Scientist: How does a binder grip a helical surface where small nonpolar patches lie among glutamates and lysines? That is the problem posed by this four-helix bundle copper-binding protein from Colwelliaceae.

The target is MSDELKSDTKARRNLLKGLLATSAVMAAAPVLSAQDHSHHHHQMTKINKALVNIANECTQHGDECIDHCIELFKSGDTTVARCAETVNEMIVMCHALAKMGTYQSEQLVAVAKICIDVCEVCAEECGKHSKHPQCKACEASCLECIEECKKIIS

The starting 94-residue minibinder is EVVISESVSSDGLEILEAEELDEDRLLIVVRDEDGNIYESIITDLGPSIILEVRVFRISSGYFYKIRYYDKDTNSEYAVLYFPDDDIKVTYRLQ

Co-folded model of the target and the binder:
Amino acid sequence: MSDELKSDTKARRNLLKGLLATSAVMAAAPVLSAQDHSHHHHQMTKINKALVNIANECTQHGDECIDHCIELFKSGDTTVARCAETVNEMIVMCHALAKMGTYQSEQLVAVAKICIDVCEVCAEECGKHSKHPQCKACEASCLECIEECKKIIS
Amino acid sequence: EVVISESVSSDGLEILEAEELDEDRLLIVVRDEDGNIYESIITDLGPSIILEVRVFRISSGYFYKIRYYDKDTNSEYAVLYFPDDDIKVTYRLQ
């Protein structure tokens, strides 16, 4: 037992070596860029990219959650009705968040503040139905989105 | 290099270790604010490069989000792993 744990430290070093090798391969790609007569490109910050990425993931998980809720409604099960309402609101806000993050809108901070509240309600309601993988994924994405929104506000 | 992040949605969780045990298994060790240690092994990642590991509190406990690059498909994926339920949700990233 303890010897295997110590040998696992070497596996961690091998993971780092693999990551370095991959980085070296990707570094060769810039040679083919259009840098020859370069113009300024719109560059998103790392924080904005993370926000846009999670906002898009939230809409995807939200859509899958809504599809699941609709199937439950068709079978006569309406217990997820409140969850569906909050997921619909979350989807709308996350679409706005992704676009405003992409274009670095002056309104991004204000939208992010609203998104925190919307995602908190959505996460709470999805959490009541955690036996459904679609609801679990939606709750998880809402929590990550809240974390990224908080980085934008500060 | 594996980027480790902690959840801010509730009590703090700290990832002490994220280590690939072999080509199919990832060990994650987490400590909460009370000093409790949680160990989880995520399986079936295949020949991938682990890009980021995050941990979050959720209503049913906690979950991990692992972002990884799959060499066979040349694509990035994320897996949400909920250890208390042993549920994985895997999806392709843009």
């Amino acid at each position: 037992m303890s010897d295997e744990l110590k040998s696992d430290t070497k596996a961690r070093r091998n993971l780092l070596k693999g990551l370095l090798a991959t980085s070296a391969v990707m570094a060769a790609a810039p040679v083919l860029s259009a840098q020859d007569h370069s113009h300024h490109h719109h560059q998103m910050t790392k924080i904005n990219k993370a926000l846009v990425n999670i906002a898009n993931e939230c809409t995807q998980h939200g859509d899958e959650c809504i599809d699941h809720c609709i199937e439950l409604f068709k079978s006569g099960d309406t217990t997820v009705a409140r969850c569906a309402e909050t997921v619909n609101e979350m989807i709308v806000m996350c679409h706005a968040l992704a676009k405003m993050g992409t274009y670095q809108s002056e309104q991004l901070v204000a939208v992010a503040k609203i998104c925190i509240d919307v995602c908190e309600v959505c996460a709470e309601e999805c959490g009541k139905h955690s036996k459904h993988p679609q609801c679990k994924a939606c709750e998880a994405s809402c929590l990550e989105c809240i974390e990224e929104c908080k980085k934008i506000i500060s | 290099e594996v980027v480790i992040s902690e959840s801010v949605s509730s009590d703090g969780l700290e990832i002490l270790e994220a280590e690939e045990l072999d080509e199919d298994r990832l060990l994650i060790v987490v400590r909460d604010e009370d000093g409790n240690i949680y160990e989880s092994i995520i399986t079936d990642l295949g020949p991938s490069i682990i890009l980021e590991v995050r941990v979050f509190r959720i209503s049913s406990g906690y979950f991990y989000k692992i972002r990884y690059y799959d060499k066979d498909t040349n694509s990035e994926y994320a897996v949400l792993y909920f250890p208390d339920d042993d549920i994985k949700v895997t999806y392709r990233l843009q």

Colleague: All structures here, and all verdicts on whether a change helps binding, are computed rather than measured. Each mutant is compared with its parent, the best binder so far.

Scientist: Binder Val89, on strand 7, rests against target Ala137. Does V89A weaken or strengthen the grip?

Colleague: It greatly weakens the predicted grip, so valine stays. Alanine hardly reaches Ala137, suggesting that such a small partner needs a longer side chain opposite it.

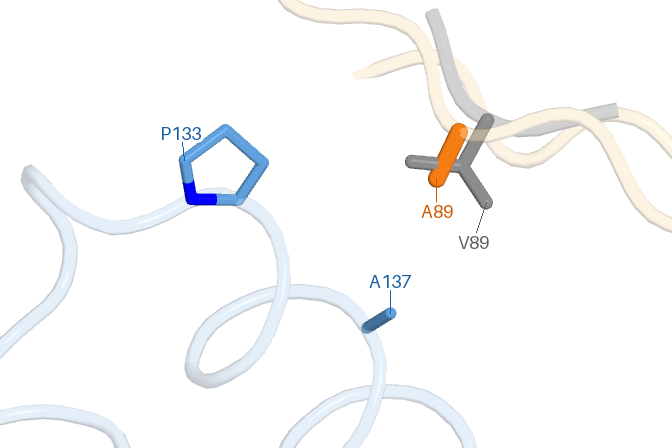
V89A near target Pro133 and Ala137, with the old side chain gray, the new orange and target residues blue. In every panel, a dashed line is a polar contact in that particular model; the text counts only contacts that most of the models share.

Scientist: Binder Arg57 grazes target Leu143, which binder Ile58 contacts fully. Do R57K and I58T, together with V89I, improve binding?

Colleague: Yes, by prediction, and this becomes the parent. The binder shifts: Thr58 meets target Glu139 and Leu143, and Ile89 meets target Pro133, although Arg54 loses its salt bridge to target Glu147. No single change can be credited.

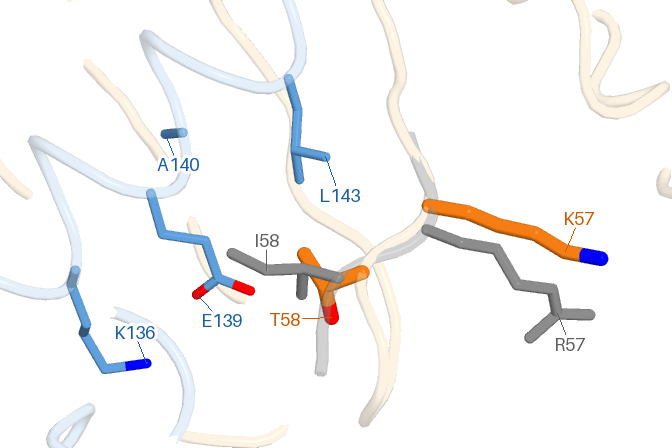
I58T and R57K near target Lys136, Glu139, Ala140 and Leu143.

Scientist: Binder Ser9 brushes target Glu147, and binder Phe63 covers target Ala140. Is binding preserved with S9N and F63A?

Colleague: Preserved and improved in the model, so both carry forward. Neither new residue holds a contact, but binder Phe56 now reaches target Ala140. Removing a bulky ring may let the sheet settle differently.

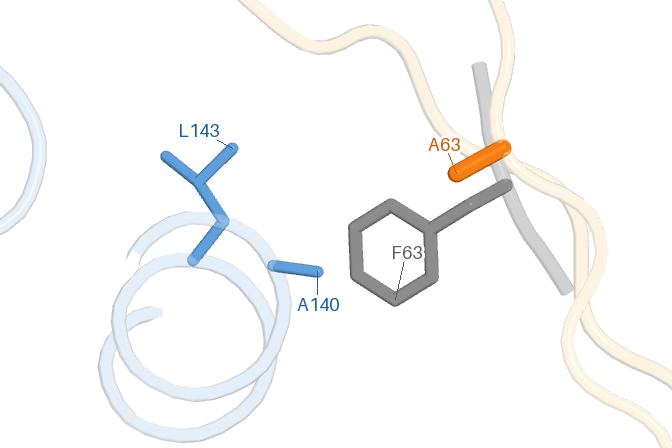
F63A near target Ala140 and Leu143.

Scientist: Binder Phe56, on strand 4, lies against target Ala140, Leu143 and Glu144. Is binding increased, decreased or unchanged by F56I?

Colleague: Predicted binding is increased, giving a new parent. Isoleucine keeps those partners, and binder Val8 gains target Leu143. A compact, branched side chain probably fits this patch better, and it suits a strand.

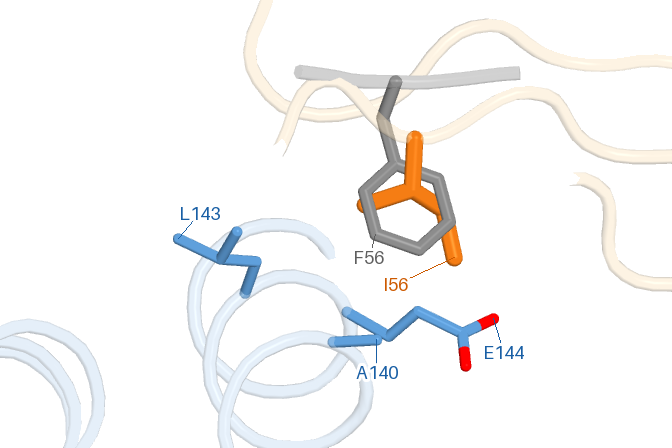
F56I near target Ala140, Leu143 and Glu144.

Scientist: Binder Ile4, in a loop, has no lasting target contact. True or false: I4L would outperform the parent.

Colleague: False, they are predicted to tie, so Ile4 stays. Leucine is chemically similar and finds no partner either.

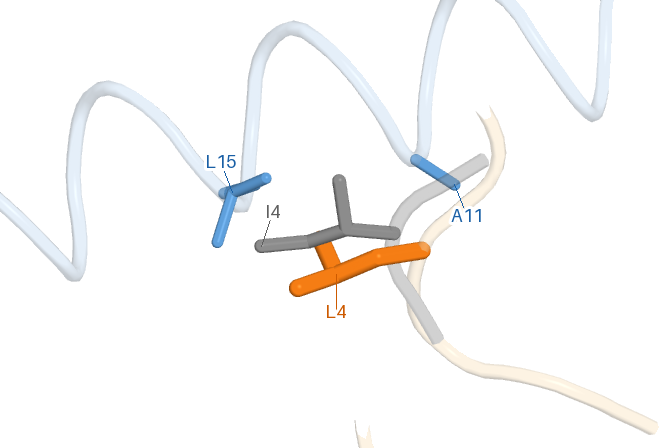
I4L near target Ala11 and Leu15.

Scientist: On binder strand 1, Glu20 pairs with target Arg12, while Glu14 and Glu19 have no target partner. What would you expect from E14W, E19W and E20Y?

Colleague: Probably weaker binding, the prediction says, so they are dropped. None of the aromatics engages the target. The Arg12 salt bridge disappears, but the contacts don't establish that as the cause.

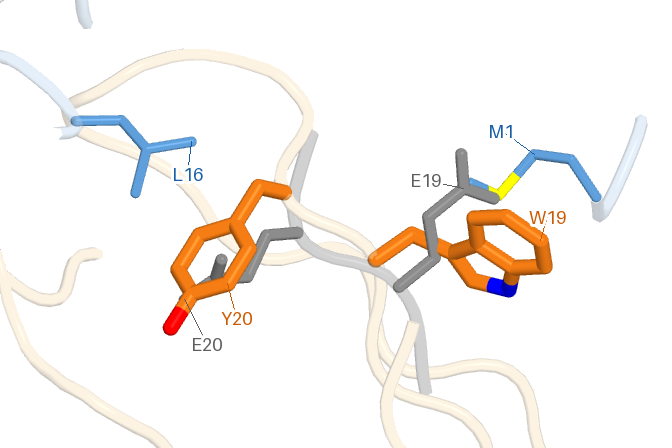
E20Y and E19W near target Met1 and Leu16.

Scientist: Binder Glu1 and Ile15 make no stable contact with the target. Do E1R and I15V loosen or tighten the grip?

Colleague: Neither, the modelled grip is essentially unchanged, and the parent stays. Both replacements also remain off the interface.

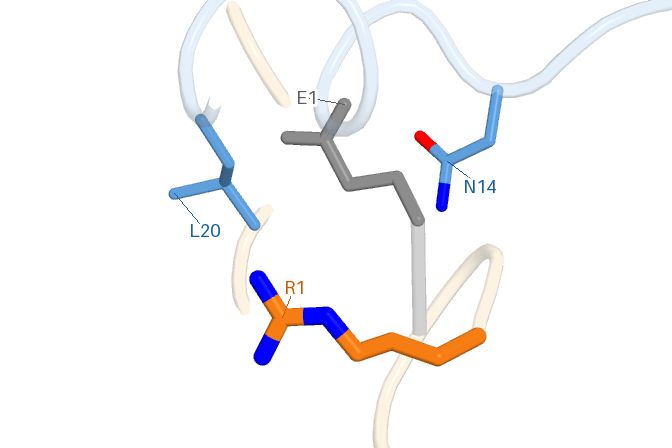
E1R near target Asn14 and Leu20.

Scientist: Binder Val3 grazes target Leu15, and binder Glu6 pairs with target Lys151, beside target Glu147 and Glu148. Do V3M and E6M improve binding?

Colleague: No, they are predicted to be roughly neutral and aren't kept. Binder Met3 has no partner, and Met6 only skims target Glu148 and Lys151. Lost attraction and relieved repulsion may cancel.

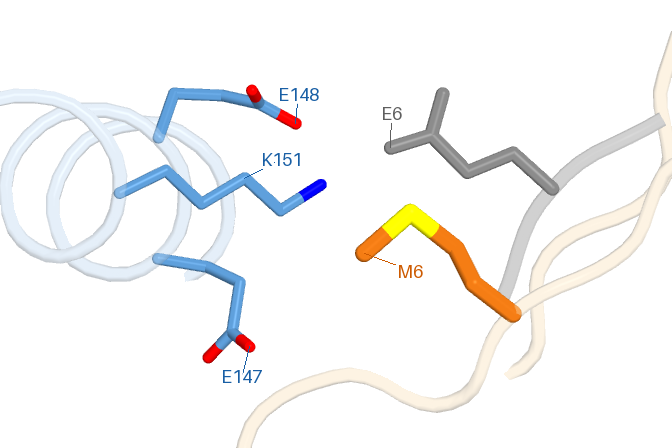
E6M near target Glu147, Glu148 and Lys151.

Scientist: Binder Ser60, in a loop, hydrogen-bonds to target Lys136. Does binding survive S60Y combined with E6Y, which replaces that same glutamate?

Colleague: It is predicted to fall, so the parent stands. Binder Tyr60 leans on target Ser130 and Lys136 without the hydrogen bond, while Tyr6 scarcely reaches the target. Trading polar partners for bulk may be the cost.

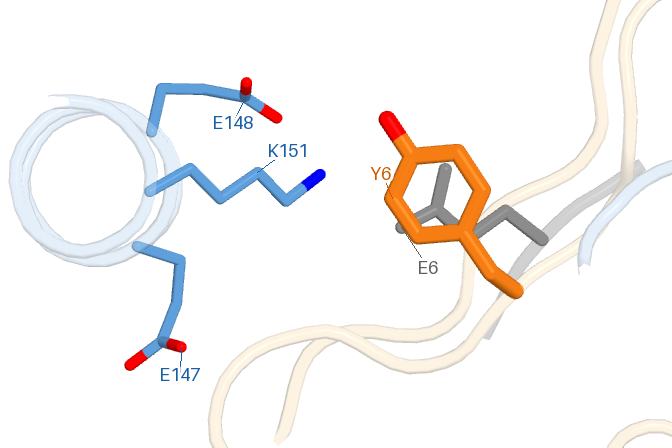
E6Y near target Glu147, Glu148 and Lys151.

Scientist: Binder Phe82 contacts target Lys136, and binder Tyr91 rests on and hydrogen-bonds to target Glu57 and His61. How would you classify F82D and Y91L, with V3L at the fringe?

Colleague: Computed binding is decreased, and none is kept. Binder Asp82 gains a salt bridge to target Lys136, but binder Ser60 loses its bond there. Leu91 retains packing without hydrogen bonds, and Leu3 has no partner. Stripping water from aspartate may cost more than the bridge repays, though the changes aren't separated.

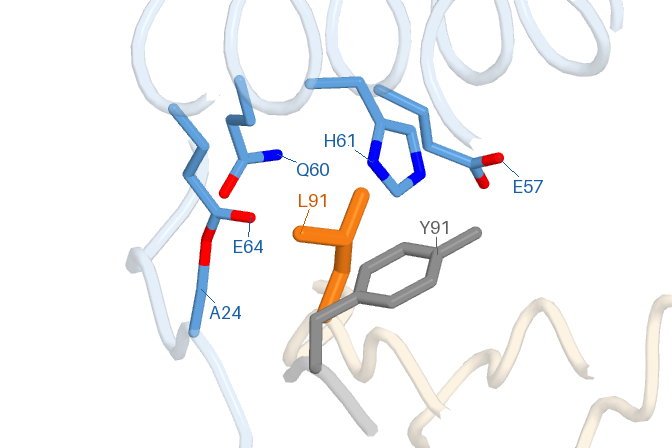
Y91L near target Glu57, Gln60, His61 and Glu64.

Scientist: Binder Lys65, on strand 5, forms salt bridges with target Glu57 and Glu144. True or false: K65L would beat the parent.

Colleague: False, it is predicted to do far worse, so lysine stays. Leucine loses both bridges and just brushes Glu57. This acidic spot appears to need a positive charge.

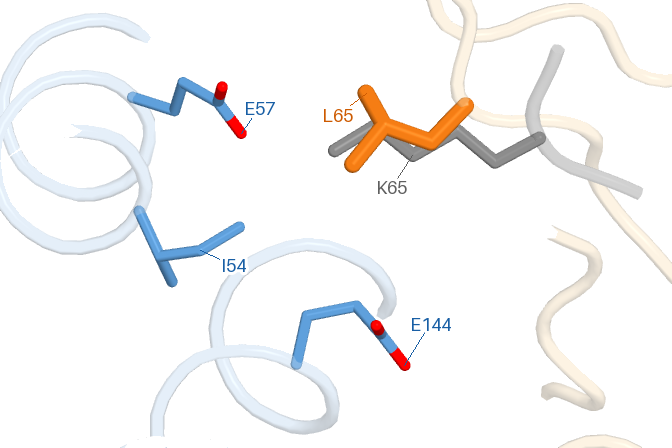
K65L near target Ile54, Glu57 and Glu144.

Scientist: In the binder, Ser5 grazes target Leu19, Leu21 has no partner, and Arg54 pairs with target Glu144 and Glu148. What should S5D, L21M and R54K do to binding?

Colleague: They are expected to weaken it and are discarded. Binder Lys54 keeps both bridges and Met21 stays unengaged, but Asp5 approaches target Glu148, and binder Glu6 loses target Lys151. Repulsion at Asp5 may contribute.

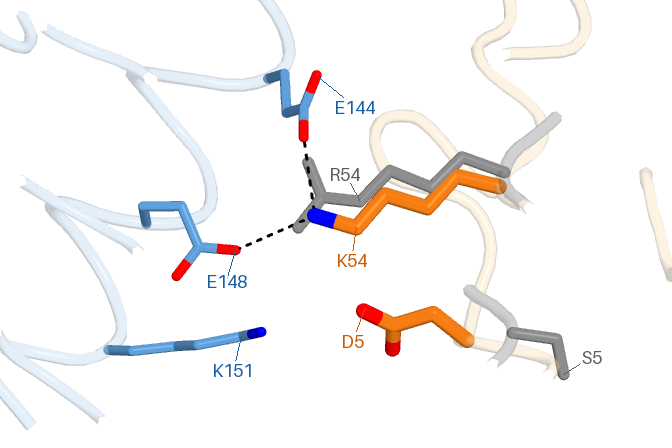
R54K and S5D near target Glu144, Glu148 and Lys151.

Scientist: Binder Leu26, on strand 2, lies outside the interface. Does L26V weaken or strengthen the hold?

Colleague: Neither, as modelled, so leucine remains. Valine doesn't reach the target either.

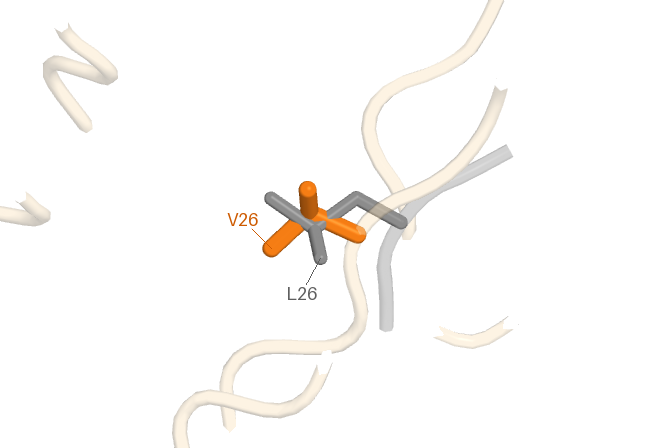
L26V, with no target residue close enough to draw.

Scientist: Back to binder Tyr91, with its hydrogen bonds to target Glu57 and His61: does Y91I improve binding?

Colleague: No, the prediction is roughly neutral, and tyrosine stays. Isoleucine lies against target Glu57, Gln60 and His61, while nearby binder residues gain contacts. Packing seems able to replace those hydrogen bonds.

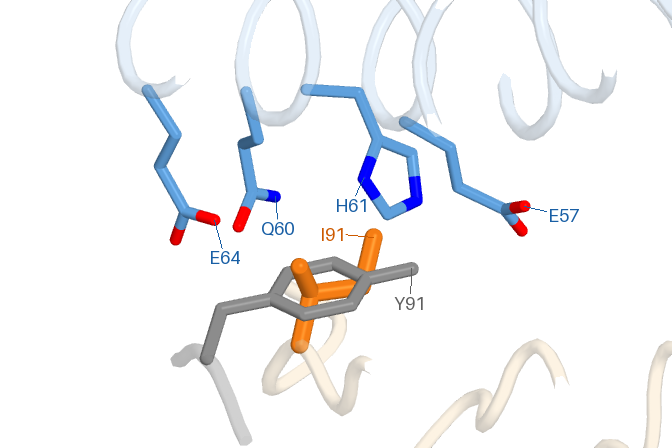
Y91I near target Glu57, Gln60, His61 and Glu64.

Scientist: In the binder, Glu20 pairs with target Arg12, Lys57 skims target Leu143, and Ile87 contacts target Pro133 and Lys136. Is binding preserved with E20Q, K57R and I87L?

Colleague: Yes, essentially preserved in the prediction, and the parent is retained. Binder Arg57 and Leu87 keep those contacts. Gln20 gives up the salt bridge, which therefore looks dispensable.

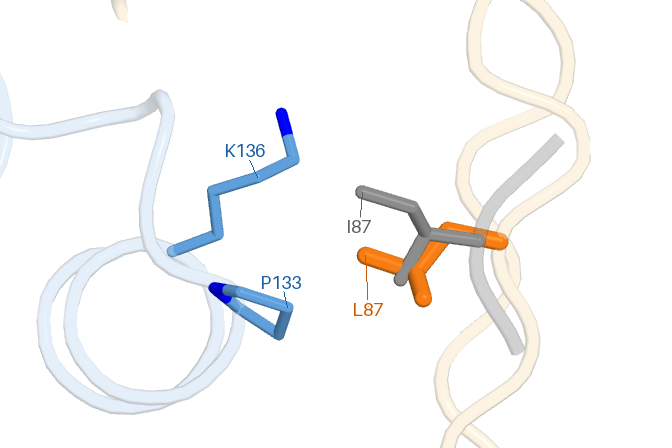
I87L near target Pro133 and Lys136.

Scientist: Binder Ser40, on strand 3, has no target partner. Does S40E leave binding increased, decreased or unchanged?

Colleague: Increased, by prediction, and it is kept. Glu40 has no target partner either. The binder shifts and its Ile89 gains target Ala137, but the contacts don't clearly explain the gain.

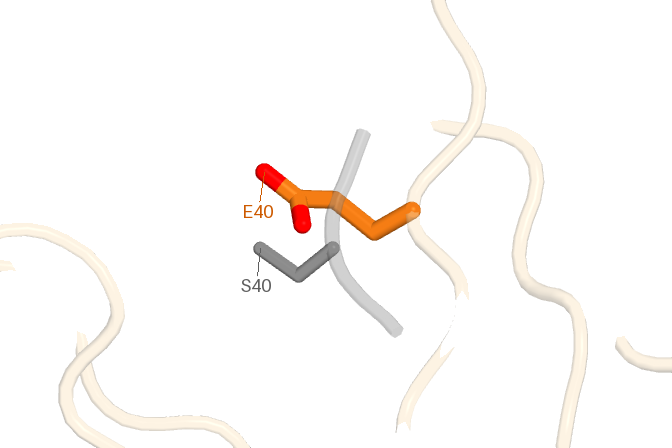
S40E, with no target residue close enough to draw.

Scientist: Which design is best overall?

Colleague: The one carrying S9N, S40E, F56I, R57K, I58T, F63A and V89I. It is predicted to be far better than the start, with a confidently modelled interface.

Its sequence is EVVISESVNSDGLEILEAEELDEDRLLIVVRDEDGNIYEEIITDLGPSIILEVRVIKTSSGYAYKIRYYDKDTNSEYAVLYFPDDDIKITYRLQ

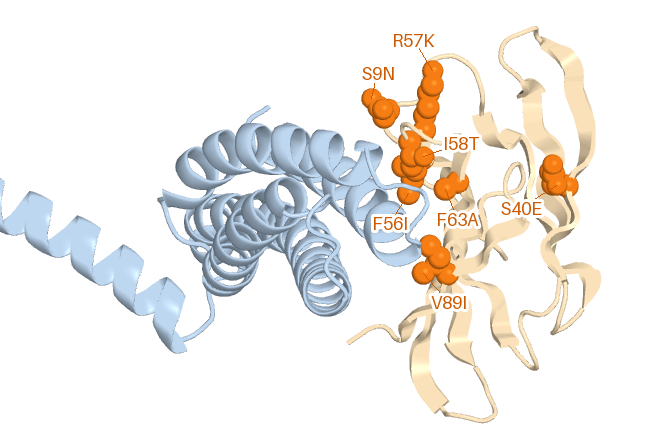
The final complex, with the target pale blue, the binder pale orange and changed side chains as orange spheres.

Scientist: What does this target want from a binder?

Colleague: The predictions favor branched side chains over target Pro133, Ala137, Ala140 and Leu143, supplied by binder Ile56, Thr58, Leu80 and Ile89. They favor positive charge facing the glutamates, above all binder Lys65 between target Glu57 and Glu144, with binder Arg54 alongside. At the rim, binder Ser59 bonds to target Glu139, and binder Ser60 and Asp85 hold target Lys136. Binder position 91 accepts tyrosine or isoleucine.

They argue against shrinking position 89 to alanine, making position 65 nonpolar or keeping phenylalanine at 56. Tyrosine at 60 and aspartate at 5 or 82 also look best avoided, though that evidence comes only from combined changes.